# A nanobody against an AbiV family abortive infection protein

This site posed a problem of mixed chemistry. On the target, an AbiV family abortive infection protein from Alphaproteobacteria, hydrophobic patches lay among charged residues on several helices, beside a C-terminal tail carrying a glutamate. A binder had to cover the nonpolar surface without stranding those charges. All structures here were computed, so every effect on binding should be read as a prediction.

Target sequence (possibly one domain of the protein): MADNWIQTDETEDVAGSIRQVIRLAQFVEKDPQAWKWVVIALHSALQGACVCHLTTTAAPVGAVTERNAGEWLAYFEDQRTNPNAIPPKTHLMGLPDLLKAVRKPYSAGDRSNAAGVAISESELNWLRGFHKNIRNQFVHFEPMGWSIEVSGIPEIAKLIARVIGEILRIGWAFRHQDSLQRKEMQRSLQALALIEWPT

Starting nanobody: QVQLQESGGGLVQPGGSLRLSCAASGSDYDGVTMGWYRQTPGNQRELVATITSDGETYYADSLKGRFTISRENAENTVYLQMNSLKPEDTAIYYCKYKALYEGYDTIDYWGQGTQVTVSS

A model of the two together, with the target as the first chain:
């Protein structure tokens, strides 16, 4: 009866998204609509890796909106005297703000990274465009026709593989992976960079 | 620098078979995908098949299960077994060697190509 449920976590969510990009890439020539799912999976992998990097042991405070960070801090203050305190819902930042946050020195949840995740200003602008002009177009459904340029997505995928690879190297985001899982994550990022995109 | 040596091309009758091989030499990259592309005059090169260092394979749908890619683990050599050949398979077949280079950047090497001609 356990087969109606899956067990998952934040690191498997990221790893699974990377695997879906690799799997879906071979279908984009035959079915151009598969680009939607490539884009969604790439975006999800990058967003999840950024959140994992920014989140502390106790709370997601580094990865949430400014207002939601205040709600979490208020909860911790209330918890000192109220055993019935209820944690707030989590409201994560959007990808552009997550990318700005991981670029800061000491941005990892344990503050271990003296240098921020290496994303140049031009790379940041490119990833903002990916989020705003490509991914959001697929996710924010509108009952109308539209077109999207996909020629840059292969190079965006390599950039995303590099950024997630740097997050992995820093070591906080995926700290609970054993040695086999770390090798599998590294291999998946390498496979993402090695994709032969049809056409 | 990586050098790619293709062999096995030639003239074959419809329904026949050929086995192409591609041997890579001159470097030892950690992450490598090798594969075959083909090109007819006036057209762009099209992907035929790829194989990763872990042995995972991918095929273009147009092959309809007639082609099989394989590799020799110890020799950096890949093979393309082509069965039930048709006149539309006539093309120059190119070996491609794709490797990770400094982090997640990639570098491509191409063979010079081998002609496959399917004609009665």
């Amino acid at each position: 009866m356990a087969d109606n449920w899956i067990q998952t976590d934040e690191t498997e969510d990221v790893a699974g998204s990377i695997r879906q990009v690799i799997r879906l890439a071979q279908f984009v020539e035959k079915d151009p609509q598969a680009w939607k799912w490539v884009v969604i999976a790439l975006h999800s992998a990058l967003q999840g890796a950024c959140v994992c990097h920014l989140t502390t042991t106790a709370a997601p405070v580094g990865a949430v909106t400014e207002r939601n960070a205040g709600e979490w801090l208020a909860y911790f203050e209330d918890q000192r005297t109220n055993p019935n305190a209820i944690p707030p819902k989590t409201h994560l930042m959007g990808l552009p703000d997550l990318l700005k946050a991981v670029r800061k020195p000491y941005s990892a949840g344990d503050r271990s990274n003296a240098a921020g995740v290496a994303i140049s200003e031009s790379e940041l602008n490119w990833l903002r465009g990916f989020h705003k002009n490509i991914r959001n177009q697929f996710v924010h459904f509108e009952p109308m026709g539209w077109s999207i340029e996909v020629s840059g997505i292969p190079e965006i995928a390599k950039l995303i593989a590099r950024v997630i690879g740097e997050i992995l190297r820093i070591g906080w985001a995926f700290r609970h992976q054993d040695s086999l899982q770390r090798k599998e994550m590294q291999r998946s990022l390498q496979a993402l960079a090695l994709i032969e995109w049809p056409t | 620098q990586v050098q790619l040596q293709e062999s096995g091309g030639g003239l074959v009758q419809p329904g026949g078979s050929l086995r192409l091989s591609c041997a890579a030499s001159g470097s030892d990259y950690d992450g490598v995908t090798m594969g075959w592309y083909r090109q007819t005059p006036g057209n762009q090169r099209e992907l035929v098949a790829t194989i990763t260092s872990d042995g995972e394979t991918y095929y273009a749908d147009s092959l309809k299960g007639r082609f099989t890619i394989s590799r020799e683990n110890a020799e950096n050599t890949v093979y393309l077994q082509m069965n039930s050949l048709k006149p539309e398979d006539t093309a120059i077949y190119y070996c491609k060697y794709k490797a990770l280079y400094e982090g997640y950047d990639t570098i491509d090497y191409w063979g010079q190509g081998t002609q496959v001609t399917v004609s009665s």

Numbering runs sequentially along each chain, without an antibody scheme. Initially, the binder's Tyr37, Thr50, Lys96 and Lys98 surrounded target Glu196. In CDR3, Leu100 and Tyr104 lay against the target's helices, while CDR2 reached target Gln26 and Arg187. Each trial mutated the template, meaning the best design up to that point.

## CDR2 and its neighbours

Trial 1 combined T33V+T50E+D54F+T106K. Thr33 of CDR1 had grazed target Leu194. In CDR2, Thr50 had rested on target Glu196 and Asp54 had paired with target Arg187, while Thr106 of CDR3 hydrogen-bonded to target Lys158. The modelled interaction became much weaker, with no reliable pose. Charge was a plausible cause, since the mutations put acid beside acid and lysine beside lysine, and removed a salt bridge partner.

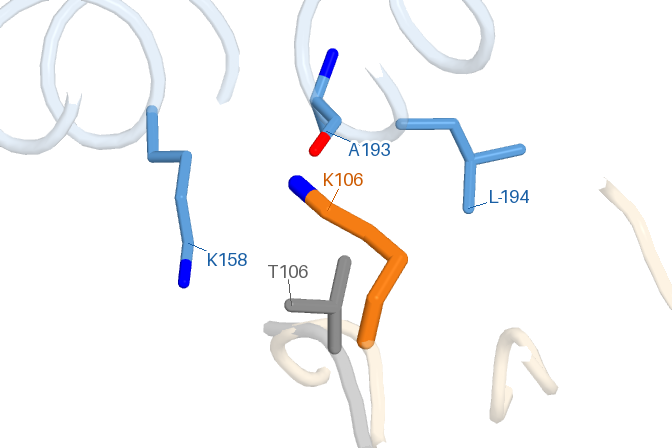
T106K laid onto the template's pose near target Lys158, Ala193 and Leu194, with the old side chain gray, the new one orange and target residues blue. In every panel, a dashed line is a polar contact in that particular model; the discussion ignores those that don't recur across predictions.

Trial 2 introduced D28T+V32N in CDR1 and S53N+E56I in CDR2. Of the old residues, only Val32 had a steady contact, a faint one with target Leu194. The modelled interaction strengthened, and this became the template. Ile56 now packed on target Ile22. Thr33 gained a hydrogen bond to the target backbone at Leu194, and Lys98 lost one at Ile195. Pairing two isoleucines may have helped by burying nonpolar surface, though no mutation was tested alone.

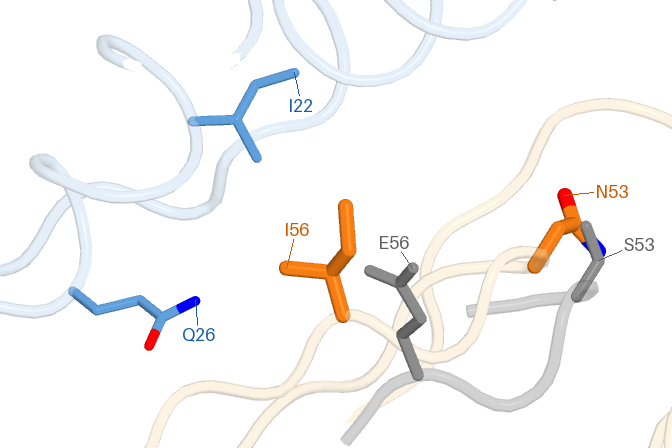
E56I and S53N, with target Ile22 and Gln26.

Trial 3 made one CDR2 mutation, Y58M. The tyrosine had packed on target Gln26 and Pro198 and hydrogen-bonded to target Glu29. The result was a stronger modelled interaction, and Met58 was kept. It lay against target Ala25 and Gln26, while the binder's framework Leu47 took up the contact with Pro198. A flexible side chain probably fitted between helix and tail better than a rigid ring, enough to outweigh the lost hydrogen bond.

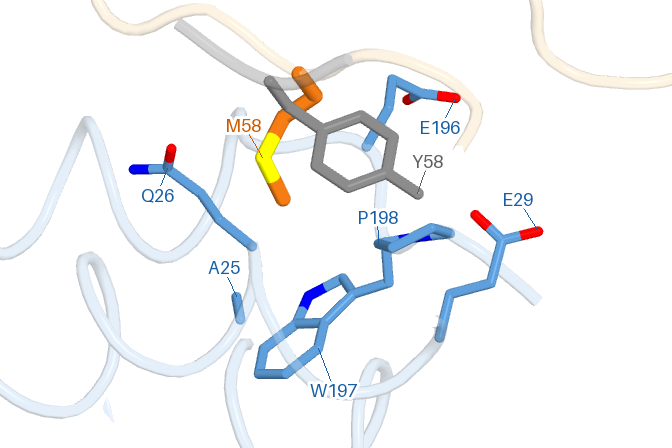
Y58M among target Ala25, Gln26, Glu29 and Pro198.

In trial 4, T57Y+D105E altered a CDR2 residue that brushed target Gln26 and a CDR3 residue with no steady contact. The modelled interaction got stronger, and both were carried forward. Tyr57 still only brushed Gln26, and Glu105 just reached target Arg162. Thr33 traded its hydrogen bond for packing on target Leu194, and Tyr37 packed on target Glu196. The longer acid may have suited the arginine, but such light contacts explained little.

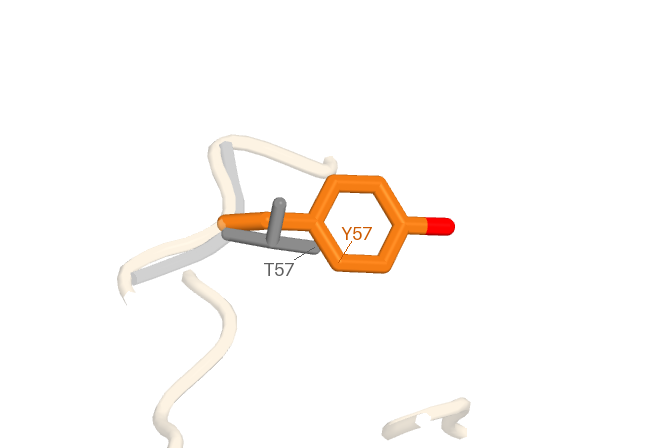
T57Y, with no target residue close enough to draw.

## CDR3 against the helices and tail

Trial 5 paired T52I+Y104W. Thr52 of CDR2 had lightly touched target Leu194 and Ile195. Tyr104 had covered a patch spanning two target helices, made of Ala161, Arg162, Gly165, Leu189, Gln190 and Ala193. The modelled interaction weakened, so the template stood. Trp104 covered the same patch, and Ile52 packed on target Ala191, Leu194 and Ile195, while Thr33 switched back from packing to hydrogen bonding. The added contacts did not explain the decline.

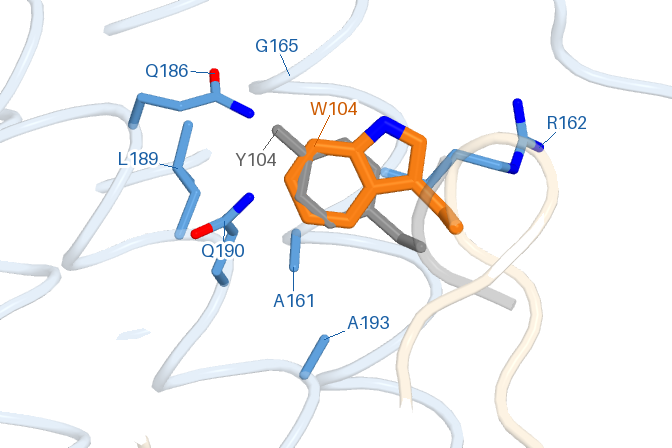
Y104W against target Ala161, Arg162, Gly165, Leu189, Gln190 and Ala193.

Trial 6 tried D54E+Y104W, changing the same tyrosine and an aspartate that by then only skimmed target Arg187. A far weaker modelled interaction followed. Both new residues kept their predecessors' contacts, but Thr33 stopped packing on target Leu194 and Met58 left target Ile195. Framework Asp61 lost a backbone hydrogen bond to target Glu29, with the two acids now close together. A small shift of the whole binder may have created that repulsion.

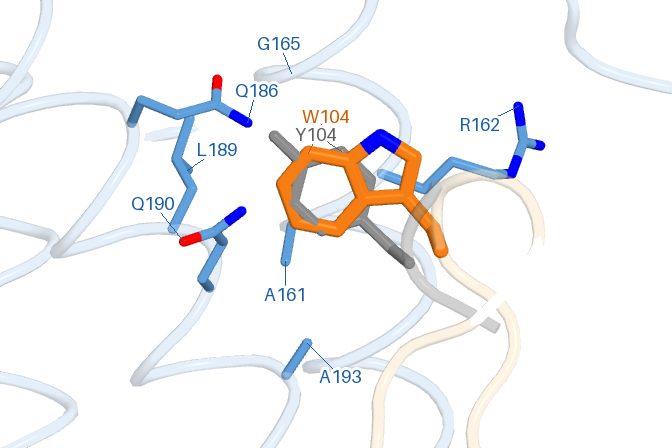
Y104W beside target Arg162, Gly165, Leu189 and Gln190.

Trial 7 tested K98I alone. This CDR3 lysine had packed on target Leu194 and formed a salt bridge with target Glu196. Without it, the modelled interaction was weaker. Ile98 packed on Glu196 but could not balance its charge, and Lys96 stopped packing there. Lysine probably suited the position because it offered both a hydrocarbon stem for the leucine and a positive tip for the glutamate.

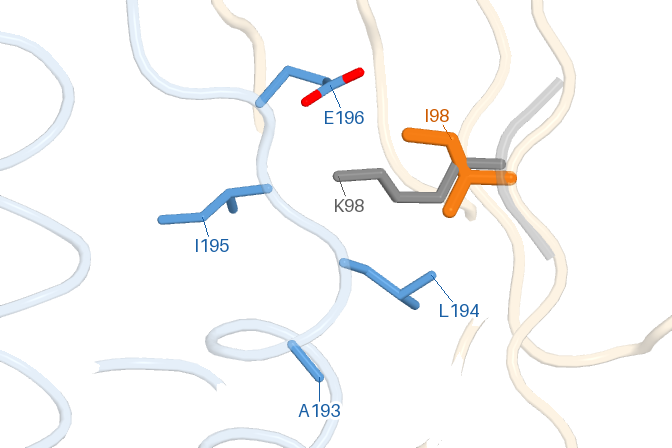
K98I next to target Leu194, Ile195 and Glu196.

Trial 8 brought together I56F+Y57L+A99S+Y104R. Ile56 had packed on target Ile22, Tyr57 and Ala99 had grazed target Gln26 and Leu194 respectively, and Tyr104 had covered the two-helix patch. The modelled interaction weakened sharply, and no dependable pose emerged. Arg104 was a reasonable suspect, as it brought positive charge to a partly nonpolar surface beside target Arg162, but the other mutations could have contributed.

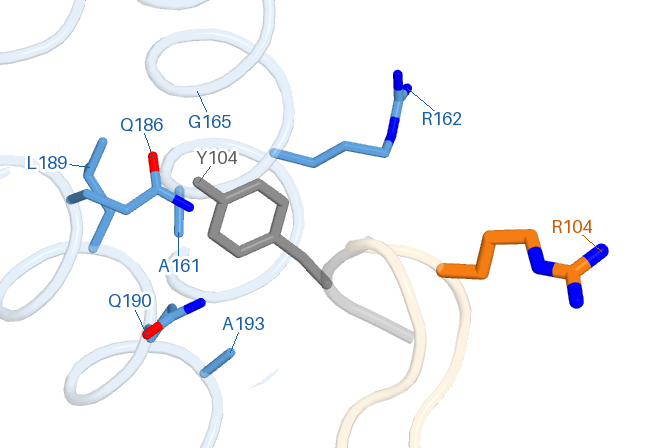
Y104R laid onto the template's pose, near target Ala161, Arg162 and Leu189.

Trial 9 consisted of G31A+T33A+Y57T+Y104W. In CDR1, Gly31 had brushed target Leu194 and Thr33 had packed on it. Tyr57 had skimmed target Gln26, and Tyr104 had occupied its patch. This time the modelled interaction grew stronger, giving a new template. Ala31 lightly touched target Gln190 and Leu194, Ala33 packed on Leu194, and the restored Thr57 and Trp104 touched what the tyrosines had. Since tryptophan had also appeared in two weaker variants, its value seemed to depend on context. Perhaps the small alanines let the binder settle around Leu194 and accommodate the larger ring.

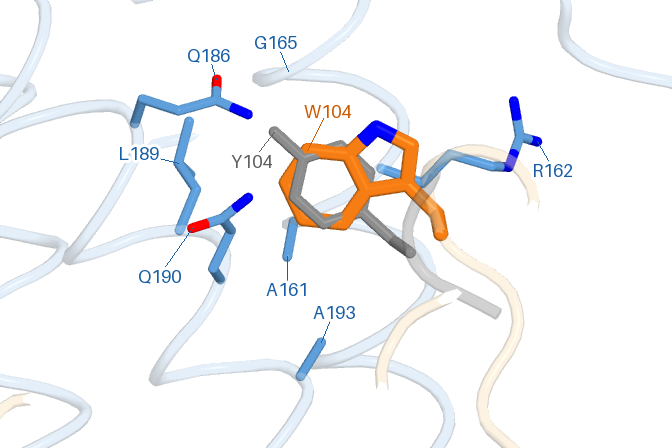
Y104W facing target Ala161, Arg162, Gly165, Leu189, Gln190 and Ala193.

## Around target Leu194

Trial 10 applied T52I+Y101L. Thr52 had been just within reach of target Leu194 and Ile195, and Tyr101 of CDR3 had no lasting contact. The modelled interaction was essentially unchanged, and the template stayed. Ile52 packed on target Ala191 and Leu194, and Asp54 bridged to target Arg187. However, Leu47 left target Pro198 and Met58 left target Glu196, so gains and losses may have cancelled.

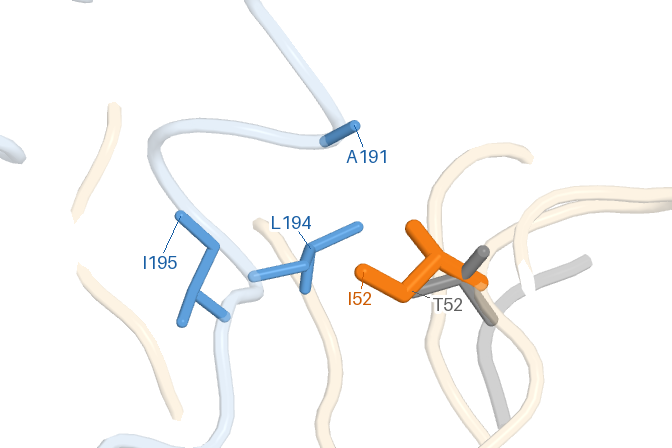
T52I with target Ala191, Leu194 and Ile195.

In trial 11, T52I+E102P replaced that same threonine and a CDR3 glutamate with no steady partner. Again the modelled interaction held level. Pro102 stayed clear of the target, while Ile52 packed on target Ala191, Leu194 and Ile195. Leu47 and Met58 gave up the same tail contacts, suggesting that bulk at position 52 redistributed packing on this template.

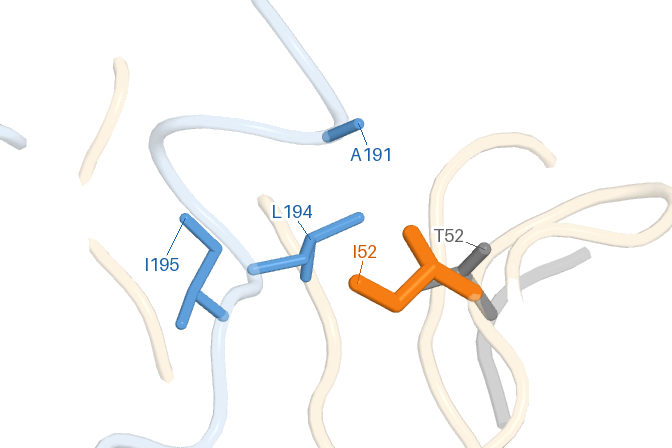
T52I alongside target Ala191, Leu194 and Ile195.

Trial 12 carried N32R+T57A+L100G+T106P. Asn32 and Thr57 had lightly touched target Leu194 and Gln26 respectively. Leu100 had packed on target Gln190, Ala193 and Leu194, and Thr106 had both packed on and hydrogen-bonded to target Lys158. The modelled interaction was drastically weaker, without a trustworthy pose. Glycine removed a hydrophobic side chain, while proline removed a hydroxyl and constrained the backbone. Either could have unsettled CDR3.

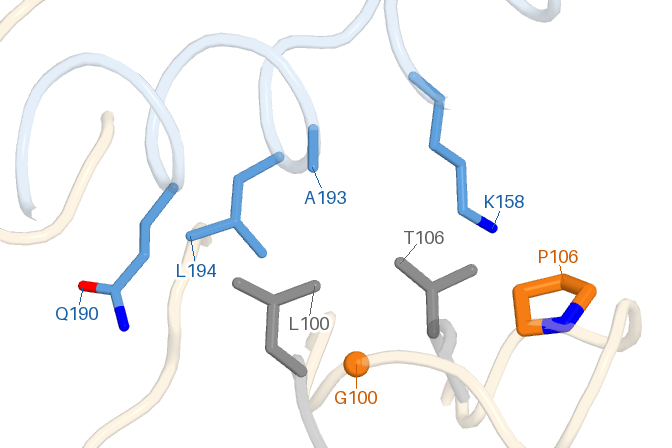
L100G and T106P laid onto the template's pose, with target Lys158, Gln190, Ala193 and Leu194.

Trial 13, T57V+L100W, changed the threonine near target Gln26 and the leucine on target Gln190, Ala193 and Leu194. It left the modelled interaction much weaker. Val57 still grazed Gln26, but Trp100 missed Ala193, and Met58 lost its packing on target Ala25 and Glu196. The large ring may have fitted poorly and displaced the binder, although the valine was not ruled out.

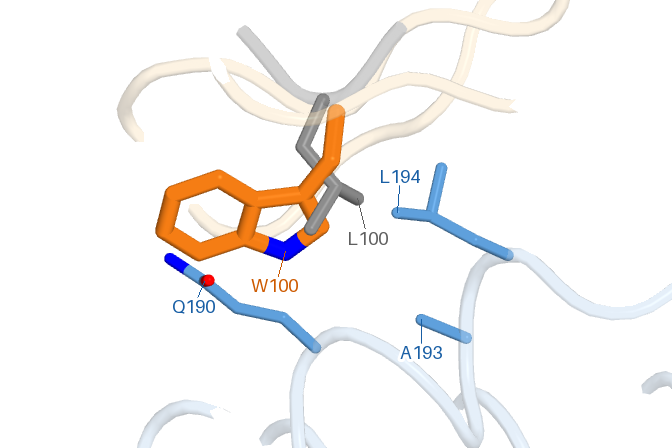
L100W against target Gln190, Ala193 and Leu194.

## CDR3 and the rim of the site

Trial 14 was G103S, at a CDR3 glycine with no steady target contact. The modelled interaction hardly moved, and the glycine was retained. Ser103 just reached target Arg162, and the binder's Asp108 came near the like charge of target Glu196. The position apparently had room for a small side chain but little to offer it.

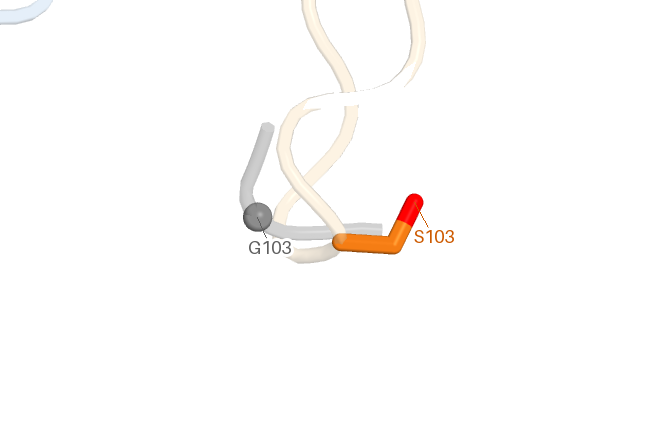
G103S, with no target residue near enough to show.

Trial 15 combined T28I+N53S+Y101L+I107Y across all three CDRs. Only Asn53 had touched the target, faintly, at Leu194. The modelled interaction remained about as strong. None of the new residues made steady contact, which probably explained the tolerance. Elsewhere, Asp54 gained a salt bridge to target Arg187, while Met58 and Thr106 lost some packing.

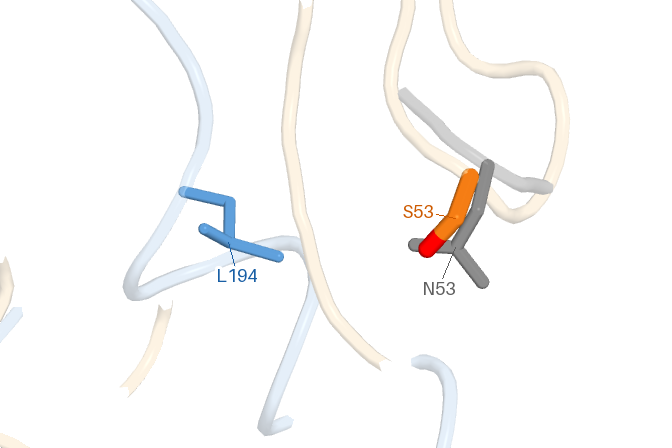
N53S near target Leu194.

Trial 16 joined T52I+G103S, at the threonine beside target Leu194 and Ile195 and the glycine that lacked a partner. No clear change in the modelled interaction resulted. Ile52 packed on target Ala191, Leu194 and Ile195, and Ser103 grazed target Arg162. Leu47 and Met58 again shed tail contacts, and Trp104 left target Gly165, consistent with another even trade.

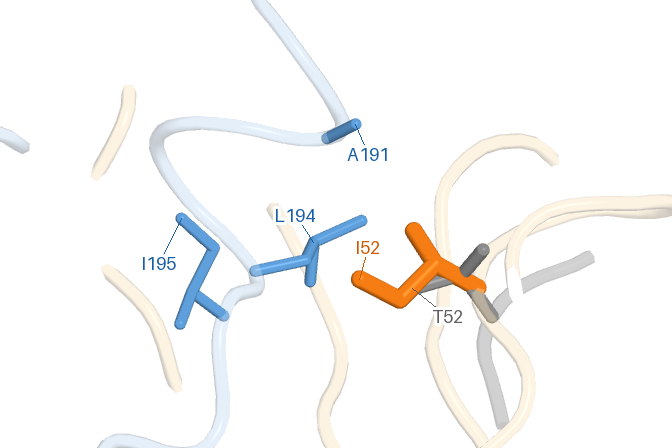
T52I beside target Ala191, Leu194 and Ile195.

Trial 17 made T57A+K98L+L100Y+W104Y. Thr57 had brushed target Gln26, Lys98 had engaged target Leu194 and Glu196, Leu100 had rested on target Gln190, Ala193 and Leu194, and Trp104 had covered the two-helix patch. The modelled interaction got far weaker. Tyr100 kept the leucine's partners, but Leu98 lost the salt bridge and Tyr104 packed only on target Arg162 and Gly165. Ile56 left target Ile22, and Thr106 lost its hydrogen bond. Tyrosine had covered the whole patch earlier, so the missing charge or crowding by Tyr100 seemed likelier causes.

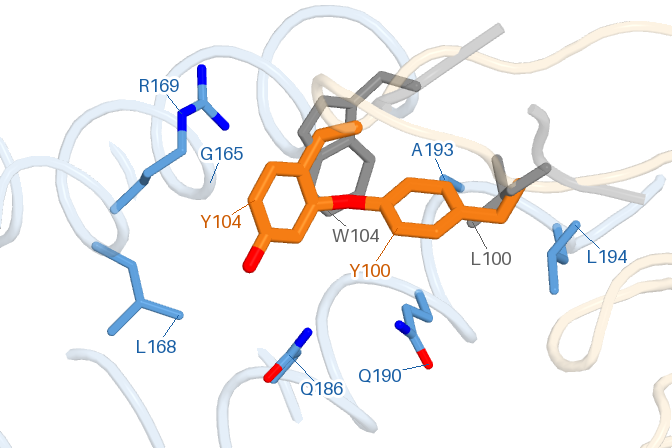
W104Y and L100Y, with target Gly165, Gln190, Ala193 and Leu194.

Trial 18, D30S+G103S, changed a CDR1 and a CDR3 residue, neither in steady contact with the target. The modelled interaction stayed much the same, and neither mutation was adopted. Ser30 found no partner, Ser103 skimmed target Arg162, and Trp104 lost target Gly165. Both positions were probably too peripheral for serine to matter.

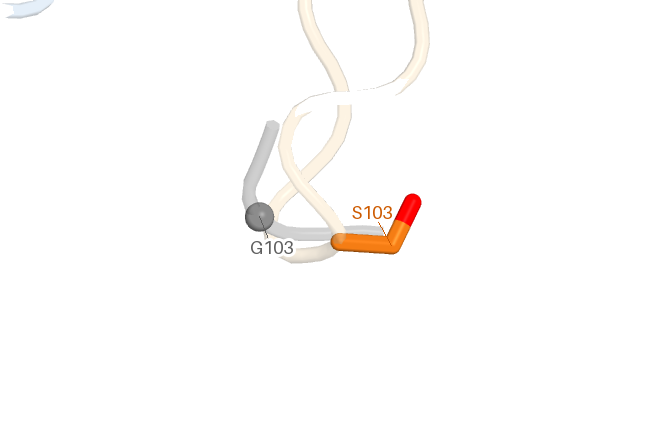
G103S, shown with no target residue in drawing range.

## The whole interface

The best design came from trial 9, with a confidently predicted interface and a much stronger modelled interaction than the start. It carried D28T+G31A+V32N+T33A+S53N+E56I+Y58M+Y104W+D105E.

Final sequence: QVQLQESGGGLVQPGGSLRLSCAASGSTYDANAMGWYRQTPGNQRELVATITNDGITMYADSLKGRFTISRENAENTVYLQMNSLKPEDTAIYYCKYKALYEGWETIDYWGQGTQVTVSS

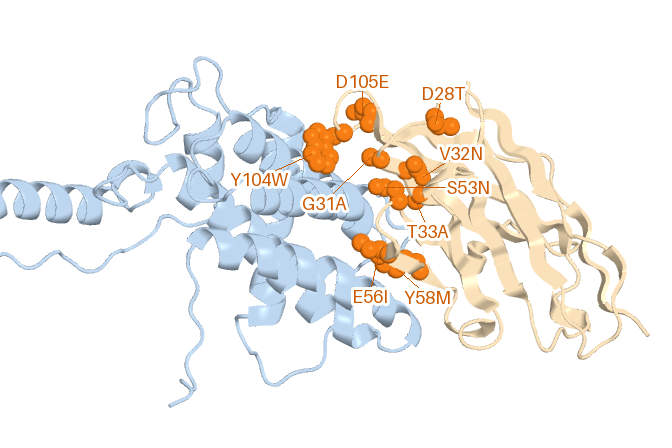
The final complex, with the target pale blue, the binder pale orange and side chains that differ from the start as orange spheres.

The predictions favored a polar, positive setting for target Glu196, supplied by binder Lys96, Lys98 and Tyr37, with Thr50 packed alongside. Around target Leu194 they favored modest nonpolar side chains, as in binder Ala33 and Leu100. The two-helix patch suited an aromatic residue at binder position 104, with tryptophan favored only in combination with other mutations. Binder Thr106 provided a neutral hydrogen-bonding partner for target Lys158. On the other flank, the models favored binder Ile56 on target Ile22 and flexible Met58 between helix and tail, with Leu47 on target Pro198 and Asp61 against target Glu29 and Lys30.

The clearest thing to avoid was losing the charge of binder Lys98. Variants with glycine or an aromatic ring at position 100, or with like charges facing the target at positions 50, 104 or 106, were also predicted to bind much more weakly, though all carried other mutations. Extra bulk at position 52 and changes at the loop edges, such as positions 101 to 103, brought no predicted gain.